Scientist: The nanobody covers a mostly polar, charged surface of its target, an ABM domain-containing protein from Actinomycetes. Helices supply acids and arginines there, and a neighbouring loop adds small residues, another arginine and more acids.
Target: MIARSWRAVATPAGSDRYGEHFRTSVLTDLRTTPGFRRAYLMLSPEGDEVRIHVLTLWESMDAIAGFAGATPNRAVVEPEARAALLRFDETVHHSEATEFSA
Starting nanobody: QVQLVESGGGVVQAGGSLRLSCAASGSLSDDYRMAWYRQAPGNVRRLVAAIFSVTGRTNYEDSVRGRFTISRDNAENTVSLQMNSLKPEDTAIYYCNVRQFYGSSSYAERSWGQGTQVTVSS

Modelled complex:
Amino acid sequence: MIARSWRAVATPAGSDRYGEHFRTSVLTDLRTTPGFRRAYLMLSPEGDEVRIHVLTLWESMDAIAGFAGATPNRAVVEPEARAALLRFDETVHHSEATEFSA
Amino acid sequence: QVQLVESGGGVVQAGGSLRLSCAASGSLSDDYRMAWYRQAPGNVRRLVAAIFSVTGRTNYEDSVRGRFTISRDNAENTVSLQMNSLKPEDTAIYYCNVRQFYGSSSYAERSWGQGTQVTVSS
């Protein structure tokens, strides 16, 4: 499996808006992309900011291309997300992943 | 801004065929994904098929694989969905969608068509 990792920073209000964008626009596309397995939207308050980490799990790099297109290391950041965030990664990190469950 | 115009929807008997077309007008980037989504009454809009301009990669939802074919006409910025062996379960509003990418930039934008009705009678 491949883990795709992307990070951003928002105000608390911005993180709420990002979460809404994720649920209404991003997640529905992810759920219908072949080879998508799972997503985690992780939020870590730090002072007056919230650190955002989106982790998605995929069967393969080919599956990720079905979401991210020809340049898979490029982040996909739509205008609604850009408006909600203070800063964000322009690229993503991919890792080989082995999943273990309880 | 890109505008999408769908055509080709209609009523067809089960087992029949239809061909949907989506023409893009305006400034379309060279790197894009065009897709067809569908929405049946009471359901969420779901991806049916997609094609990427740069790689030519195609994606299909499982229920349409082998029956539907997405294709792109390079000369006209037109994407088509050939739908064969249609079933009543394929009845939905079909929406054209494009997601545009801009080189190595993380900026990506999305545009939707108005939708075209496909009705498959049993």
């Amino acid at each position: 499996m491949i883990a795709r990792s992307w990070r951003a920073v928002a105000t608390p209000a911005g993180s709420d808006r990002y979460g809404e964008h994720f649920r209404t626009s991003v997640l529905t596309d992810l759920r219908t992309t072949p080879g998508f397995r799972r997503a985690y939207l992780m939020l870590s308050p730090e002072g007056d900011e919230v650190r955002i980490h989106v982790l998605t799990l995929w069967e393969s790099m080919d599956a990720i291309a079905g979401f991210a297109g020809a340049t898979p290391n490029r982040a996909v950041v739509e205008p609604e997300a850009r408006a909600a965030l203070l800063r964000f990664d322009e690229t993503v990190h991919h890792s080989e992943a082995t999943e273990f469950s309880a | 801004q890109v505008q999408l115009v769908e055509s080709g929807g209609g009523v067809v008997q089960a087992g029949g065929s239809l061909r949907l077309s989506c023409a893009a007008s305006g400034s379309l980037s060279d790197d894009y994904r065009m897709a067809w989504y569908r929405q049946a009454p009471g359901n969420v809009r779901r991806l049916v098929a997609a094609i990427f301009s740069v790689t030519g990669r195609t994606n299909y939802e499982d229920s349409v694989r082998g029956r539907f074919t997405i294709s792109r006409d390079n000369a006209e910025n037109t994407v088509s969905l050939q739908m064969n062996s249609l079933k009543p379960e394929d009845t939905a509003i079909y929406y054209c969608n494009v997601r545009q990418f801009y080189g190595s930039s993380s900026y990506a934008e999305r545009s939707w068509g108005q939708g075209t009705q496909v009705t498959v009678s049993s």
What holds the two together?

Colleague: Mainly CDR3. The binder's Arg99 and Arg110 form salt bridges with the target's Asp29 and Glu78, Phe101 lies against Arg74 and Val76, and Ser106 and Ala108 pair backbone to backbone with Val77. In CDR1, Asp31 pairs with the target's Arg74; in CDR2, Arg57 and Asn59 reach backbone at Asp62 and Gly66. Nobody has measured affinity here: the structures and the binding outcomes alike are computed predictions.

Scientist: The first substitution is serine 105 to proline, in CDR3. How does it fare?

Colleague: It is predicted to be deleterious, so the starting design stays the current lead. Ser105 only grazes the target's Arg74 and Ala75, and Pro105 only grazes Glu90. The losses are next door: Gly103 gives up its backbone hydrogen bond to Arg74, and Ser106 its hydrogen bond to Arg82. Proline's rigid ring may disturb the loop.

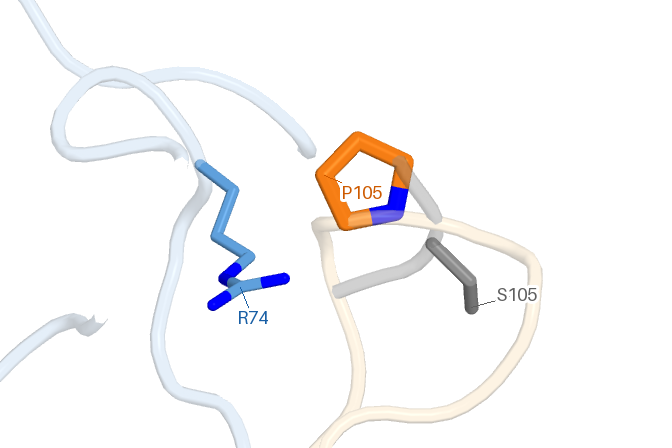
Binder serine 105 to proline near the target's Arg74, with the old side chain gray, the new one orange and target residues blue. Dashes in these pictures mark polar contacts in a single prediction; some don't hold up in repeat predictions, and the text doesn't count them.

Scientist: Next, arginine 33 to leucine in CDR1 together with arginine 110 to asparagine in CDR3?

Colleague: The modelled interaction gets much weaker, and the lead is unchanged. Arg33 lightly touches the target's Asp29, while Arg110 bridges Asp29 and Glu78. The pair of substitutions removes two positive charges facing acids, a likely reason for the drop. The model finds no settled placement for this variant, so its new contacts can't be read, nor the blame divided.

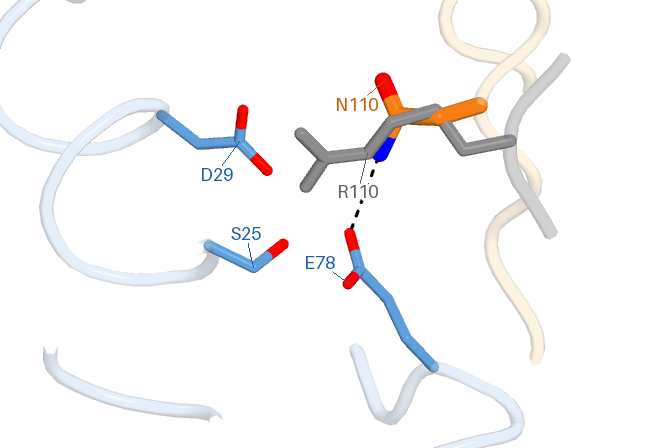
Binder arginine 110 to asparagine, with the target's Ser25, Asp29 and Glu78.

Scientist: What about serine 105 to threonine with tyrosine 107 to leucine, both in CDR3?

Colleague: This variant is predicted to diminish binding, and the starting design still leads. Thr105 keeps the light touches of serine and adds one at the target's Glu90. Tyr107 lies against Pro79 and Arg82; Leu107 keeps only Arg82. Losing the broad aromatic ring could explain the result, though the two changes aren't separated.

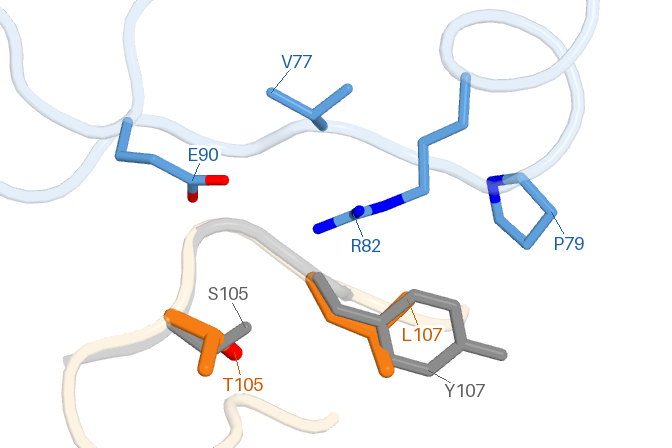
Binder tyrosine 107 to leucine and serine 105 to threonine, with the target's Val77, Pro79, Arg82 and Glu90.

Scientist: Now arginine 99 to leucine plus serine 104 to arginine, again in CDR3?

Colleague: Together they are predicted to boost binding, and this variant becomes the current lead. That is surprising from the contacts: Arg99 gives up salt bridges with the target's Asp29 and Glu78, and Leu99 merely rests against Glu78. Arg104, like the serine before it, only brushes Arg74. Perhaps Arg110, which still pairs with both acids, makes a second arginine less necessary. Neither substitution can claim the gain alone.

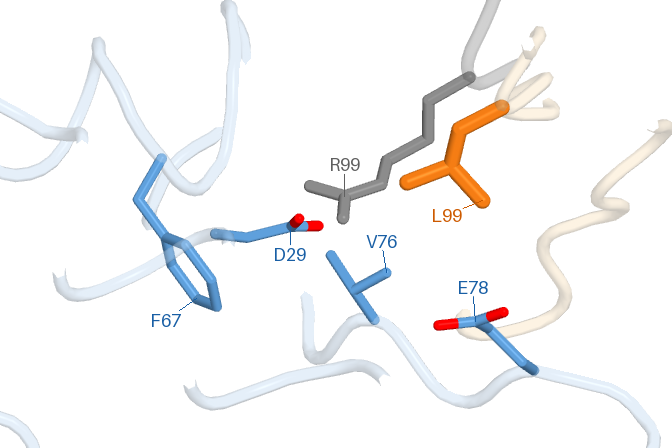
Binder arginine 99 to leucine, with the target's Asp29, Phe67, Val76 and Glu78.

Scientist: On that background, serine 106 to asparagine in CDR3?

Colleague: It is predicted to be strongly deleterious, so it is dropped. Ser106 hydrogen-bonds to the target's Arg82 and Glu90 and pairs with Val77 through its backbone. Asn106 keeps the backbone pairing, and its side chain turns to the backbone of Ala75 and Glu90. Meanwhile, Tyr107 loses its contact with Arg82. The bulkier amide may fit poorly, but the contacts don't account for so large a fall.

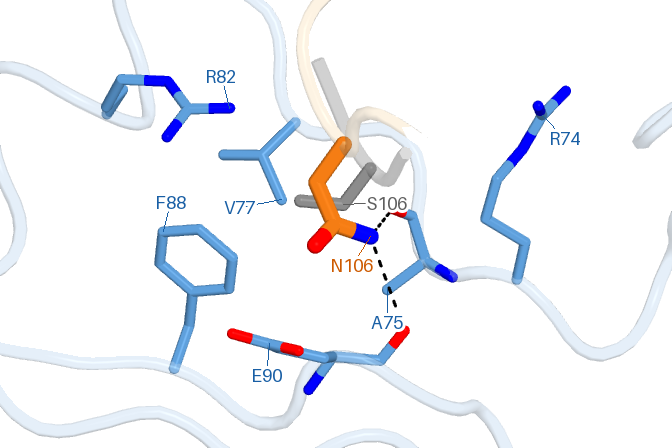
Binder serine 106 to asparagine, with the target's Arg74, Ala75, Val77, Arg82, Phe88 and Glu90.

Scientist: Aspartate 31 to isoleucine in CDR1, with arginine 110 to threonine in CDR3?

Colleague: Predicted binding falls sharply, and the lead holds. Asp31 pairs with the target's Arg74, and Arg110 with Asp29 and Glu78. Both replacements are uncharged, so neither can form a salt bridge. No dependable placement emerges for the variant, which leaves the two effects entangled.

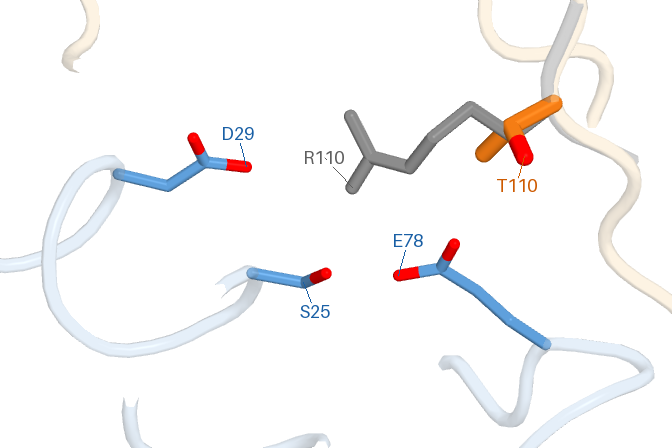
Binder arginine 110 to threonine, laid onto the earlier design's pose, with the target's Ser25, Asp29 and Glu78.

Scientist: And aspartate 31 to glutamate, on its own?

Colleague: The modelled interaction gets stronger, and this variant takes over as the current lead. Glu31 keeps the salt bridge with the target's Arg74, and its side chain also hydrogen-bonds to the backbone of Ala70 and lies against that residue. The charge is the same but the chain is longer, which probably gives it the extra reach.

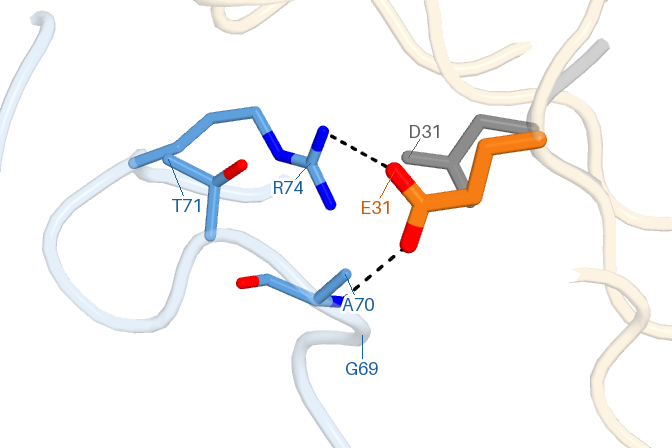
Binder aspartate 31 to glutamate, with the target's Gly69, Ala70, Thr71 and Arg74.

Scientist: Then asparagine 59 to methionine in CDR2 with phenylalanine 101 to glutamine in CDR3?

Colleague: Much weaker binding is predicted, so the glutamate 31 variant stays in front. Asn59 hydrogen-bonds to the backbone of the target's Gly66 and touches Pro34; Met59 only rests against Gly66. Phe101 covers Arg74 and Val76, whereas Gln101 gains hydrogen bonds to Arg74 and the backbone of Ala68 but leaves Val76. One plausible cost is the lost aromatic surface, though either change could matter.

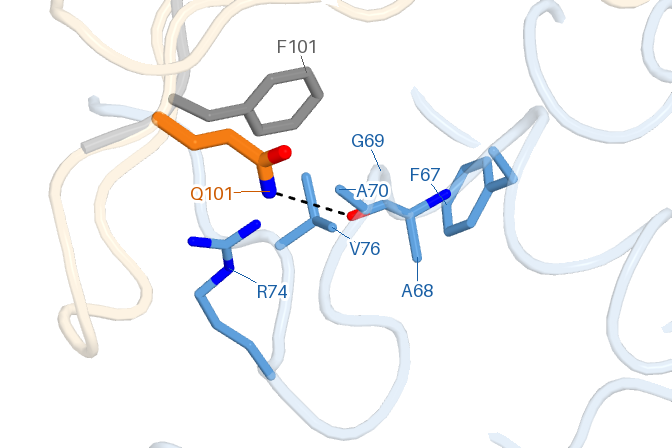
Binder phenylalanine 101 to glutamine, with the target's Phe67, Ala68, Gly69, Ala70, Arg74 and Val76.

Scientist: Alanine 108 to glycine, in CDR3?

Colleague: That is predicted to diminish binding, and it isn't kept. Ala108 pairs backbone to backbone with the target's Val77; Gly108 loses this pairing and makes only glancing contacts around it. Glycine is more flexible, which may make the strand-like pairing harder to hold.

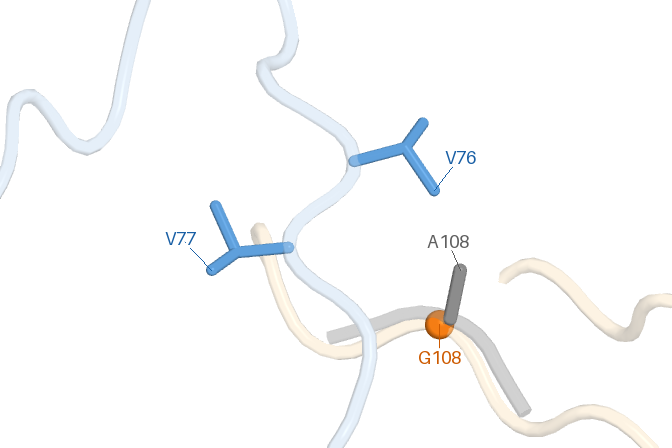
Binder alanine 108 to glycine, with the target's Val76 and Val77.

Scientist: Asparagine 59 to aspartate with phenylalanine 101 to tyrosine?

Colleague: Also deleterious by prediction, with no change of lead. Asp59 still touches the target's Pro34 but loses the hydrogen bond to Gly66's backbone. Tyr101 looks good by itself: it keeps Arg74 and Val76, adds Ala68 and Gly69, and hydrogen-bonds to the backbone of Phe67. The lost bond at 59 may outweigh all that, but the pair can't be untangled.

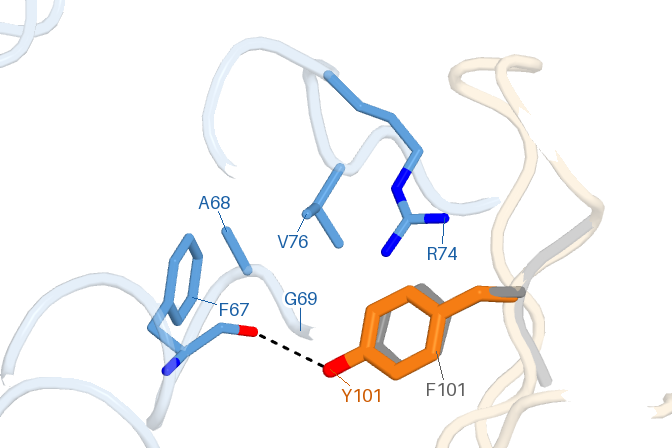
Binder phenylalanine 101 to tyrosine, with the target's Phe67, Ala68, Gly69, Arg74 and Val76.

Scientist: Glycine 103 to alanine and serine 106 to valine, both in CDR3?

Colleague: A large loss is predicted, and the lead survives. Gly103's backbone hydrogen bond to the target's Arg74 disappears. Val106 keeps the backbone pairing with Val77 and adds contact with Phe88, but can't replace serine's hydrogen bonds to Arg82 and Glu90. A greasy side chain beside charged partners is a likely handicap, though not a proven one.

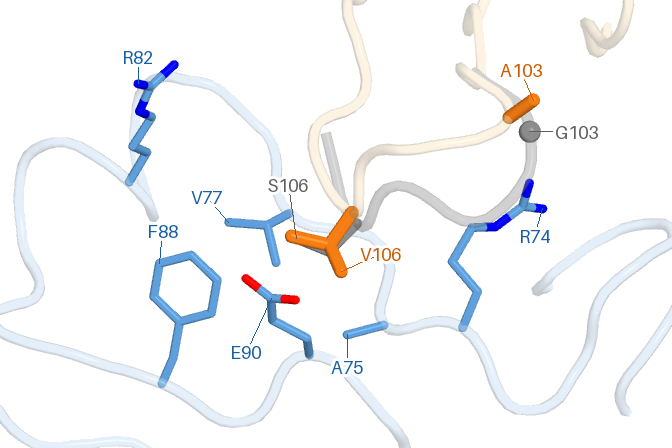
Binder serine 106 to valine and glycine 103 to alanine, with the target's Arg74, Ala75, Val77, Arg82, Phe88 and Glu90.

Scientist: Arginine 33 to tyrosine, alone in CDR1?

Colleague: This one is predicted to be severely deleterious, and it is set aside. In the current lead, Arg33 forms a salt bridge with the target's Asp29. Tyrosine has no positive charge to offer that acid, and the model no longer settles on a binding arrangement.

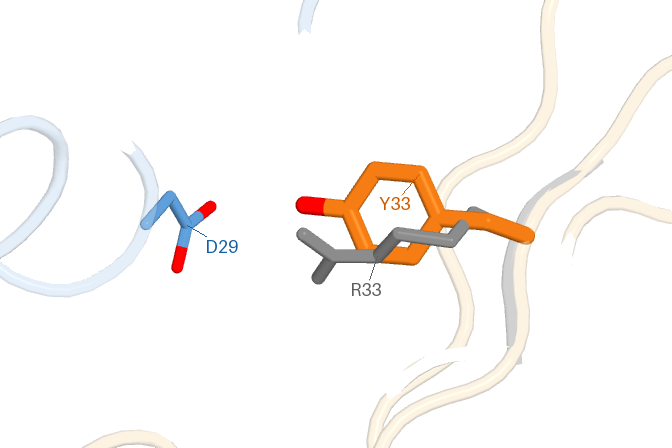
Binder arginine 33 to tyrosine, laid onto the earlier design's pose, with the target's Asp29.

Scientist: Serine 105 to isoleucine with arginine 110 to asparagine?

Colleague: Predicted binding drops a long way, leaving the lead in place. Ile105 barely meets the target's Arg74. Asn110 retains a hydrogen bond to Glu78 but loses the salt bridges with Glu78 and Asp29. The missing charge is the likelier cause, without being isolated.

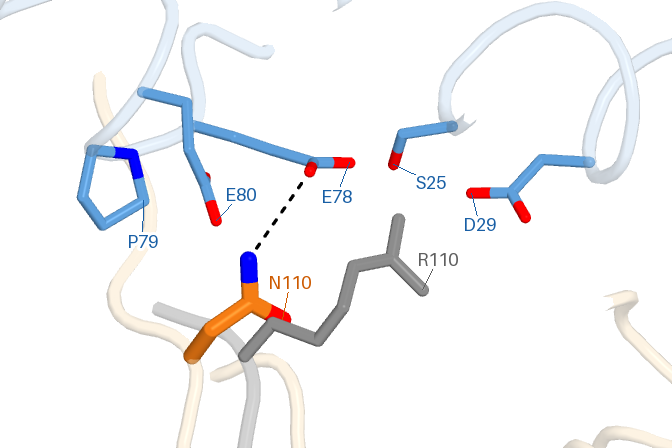
Binder arginine 110 to asparagine, with the target's Ser25, Asp29, Glu78, Pro79 and Glu80.

Scientist: Glycine 103 to tyrosine?

Colleague: Predicted to be neutral, so the current lead is retained. Gly103's backbone hydrogen bond to the target's Arg74 is lost, and Tyr103 finds no lasting partner. That contact therefore seems dispensable, and the large side chain is probably tolerated because it stays clear of the target.

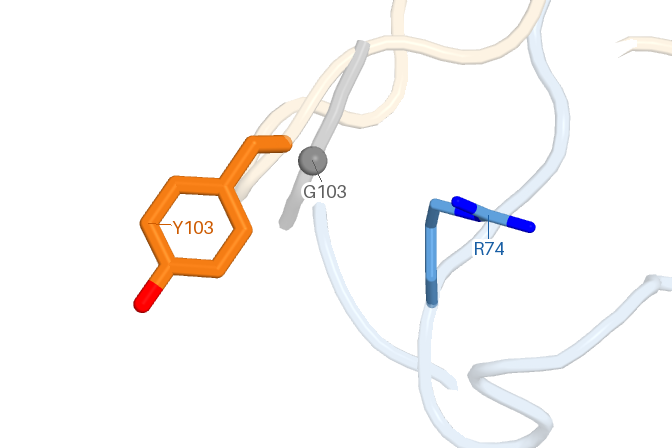
Binder glycine 103 to tyrosine, with the target's Arg74.

Scientist: Arginine 57 to serine in CDR2, with phenylalanine 101 to arginine?

Colleague: The modelled interaction gets far weaker, and the variant is not adopted. Arg57 has a salt bridge with the target's Asp62 and touches Gly66; Ser57 has no stable contact. Arg101 gains hydrogen bonds to the backbone of Ala68 and Ala75, yet sits near the like-charged Arg74. Lost attraction and added repulsion both fit, in unknown shares.

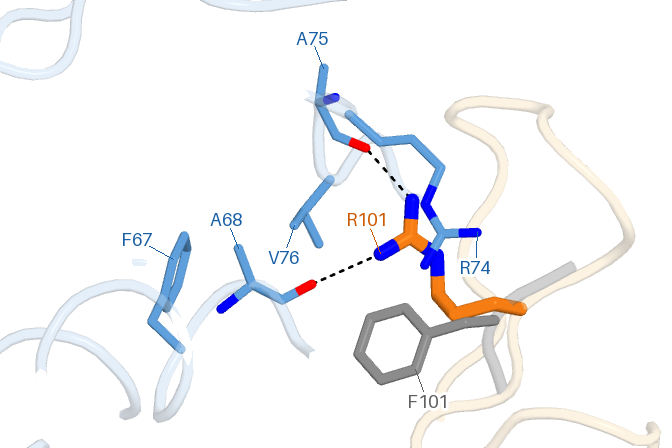
Binder phenylalanine 101 to arginine, with the target's Phe67, Ala68, Arg74, Ala75 and Val76.

Scientist: And arginine 104 back to serine, with serine 106 to alanine?

Colleague: It is predicted to diminish binding, and the lead stands. Residue 104 brushes the target's Arg74 either way. Ala106 keeps the backbone pairing with Val77 but loses the hydrogen bonds to Arg82 and Glu90, a plausible cause, though the reversal at 104 could contribute.

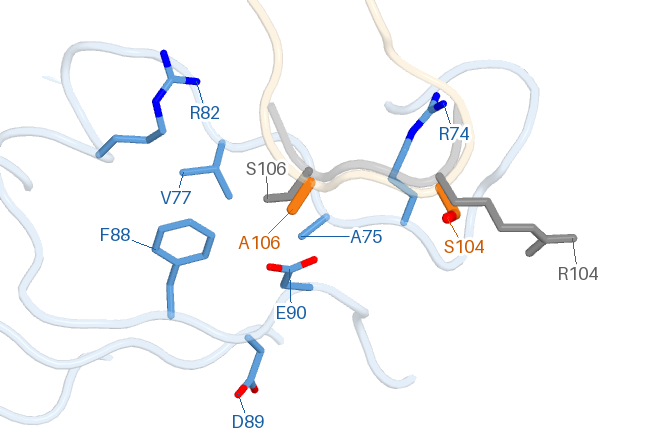
Binder serine 106 to alanine and arginine 104 to serine, with the target's Arg74, Ala75, Val77, Arg82, Phe88, Asp89 and Glu90.

Scientist: So which design finishes on top?

Colleague: The one carrying glutamate 31, leucine 99 and arginine 104, predicted to bind far better than the starting design.
Final nanobody: QVQLVESGGGVVQAGGSLRLSCAASGSLSDEYRMAWYRQAPGNVRRLVAAIFSVTGRTNYEDSVRGRFTISRDNAENTVSLQMNSLKPEDTAIYYCNVLQFYGRSSYAERSWGQGTQVTVSS

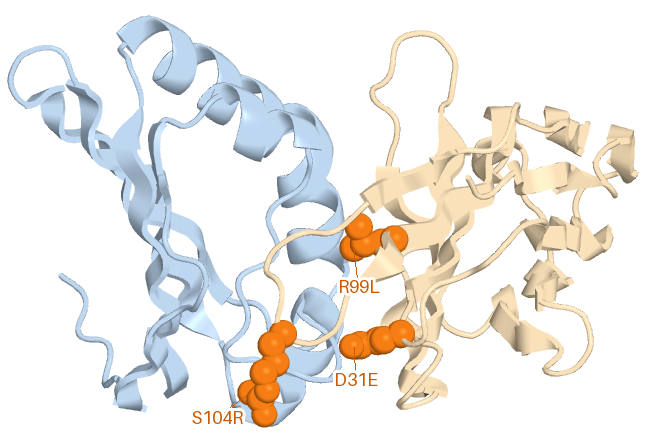
The whole final complex, with the target pale blue, the binder pale orange and the side chains that differ from the start as orange spheres.

Scientist: What does this target want from a binder?

Colleague: The predictions favor charges matched to its own. Keep arginine at 33, facing the target's Asp29; tyrosine there fails alone. Arginine 110, facing Asp29 and Glu78, also looks essential, although every replacement came with a second change. At 31, the target's Arg74 and Ala70 favor an acid with glutamate's reach.

Scientist: And the rest of CDR3?

Colleague: Keep serine at 106: asparagine fails alone, while valine and alanine fail in company, and all three lose its side-chain hydrogen bonds to Arg82 and Glu90. Keep alanine at 108 for the pairing with Val77, and avoid proline at 105. Leucine 99 and arginine 104 are favored as a pair. Position 103 has some freedom, since tyrosine is neutral there.

Scientist: Where is the advice less certain?

Colleague: At 57, 59, 101 and 107, where every substitution was paired. Arginine, asparagine, phenylalanine and tyrosine, respectively, remain the safer choices. Above all, avoid removing a charge that faces an opposite one, and don't judge a variant by its number of new contacts: several gain some and are still predicted to bind worse.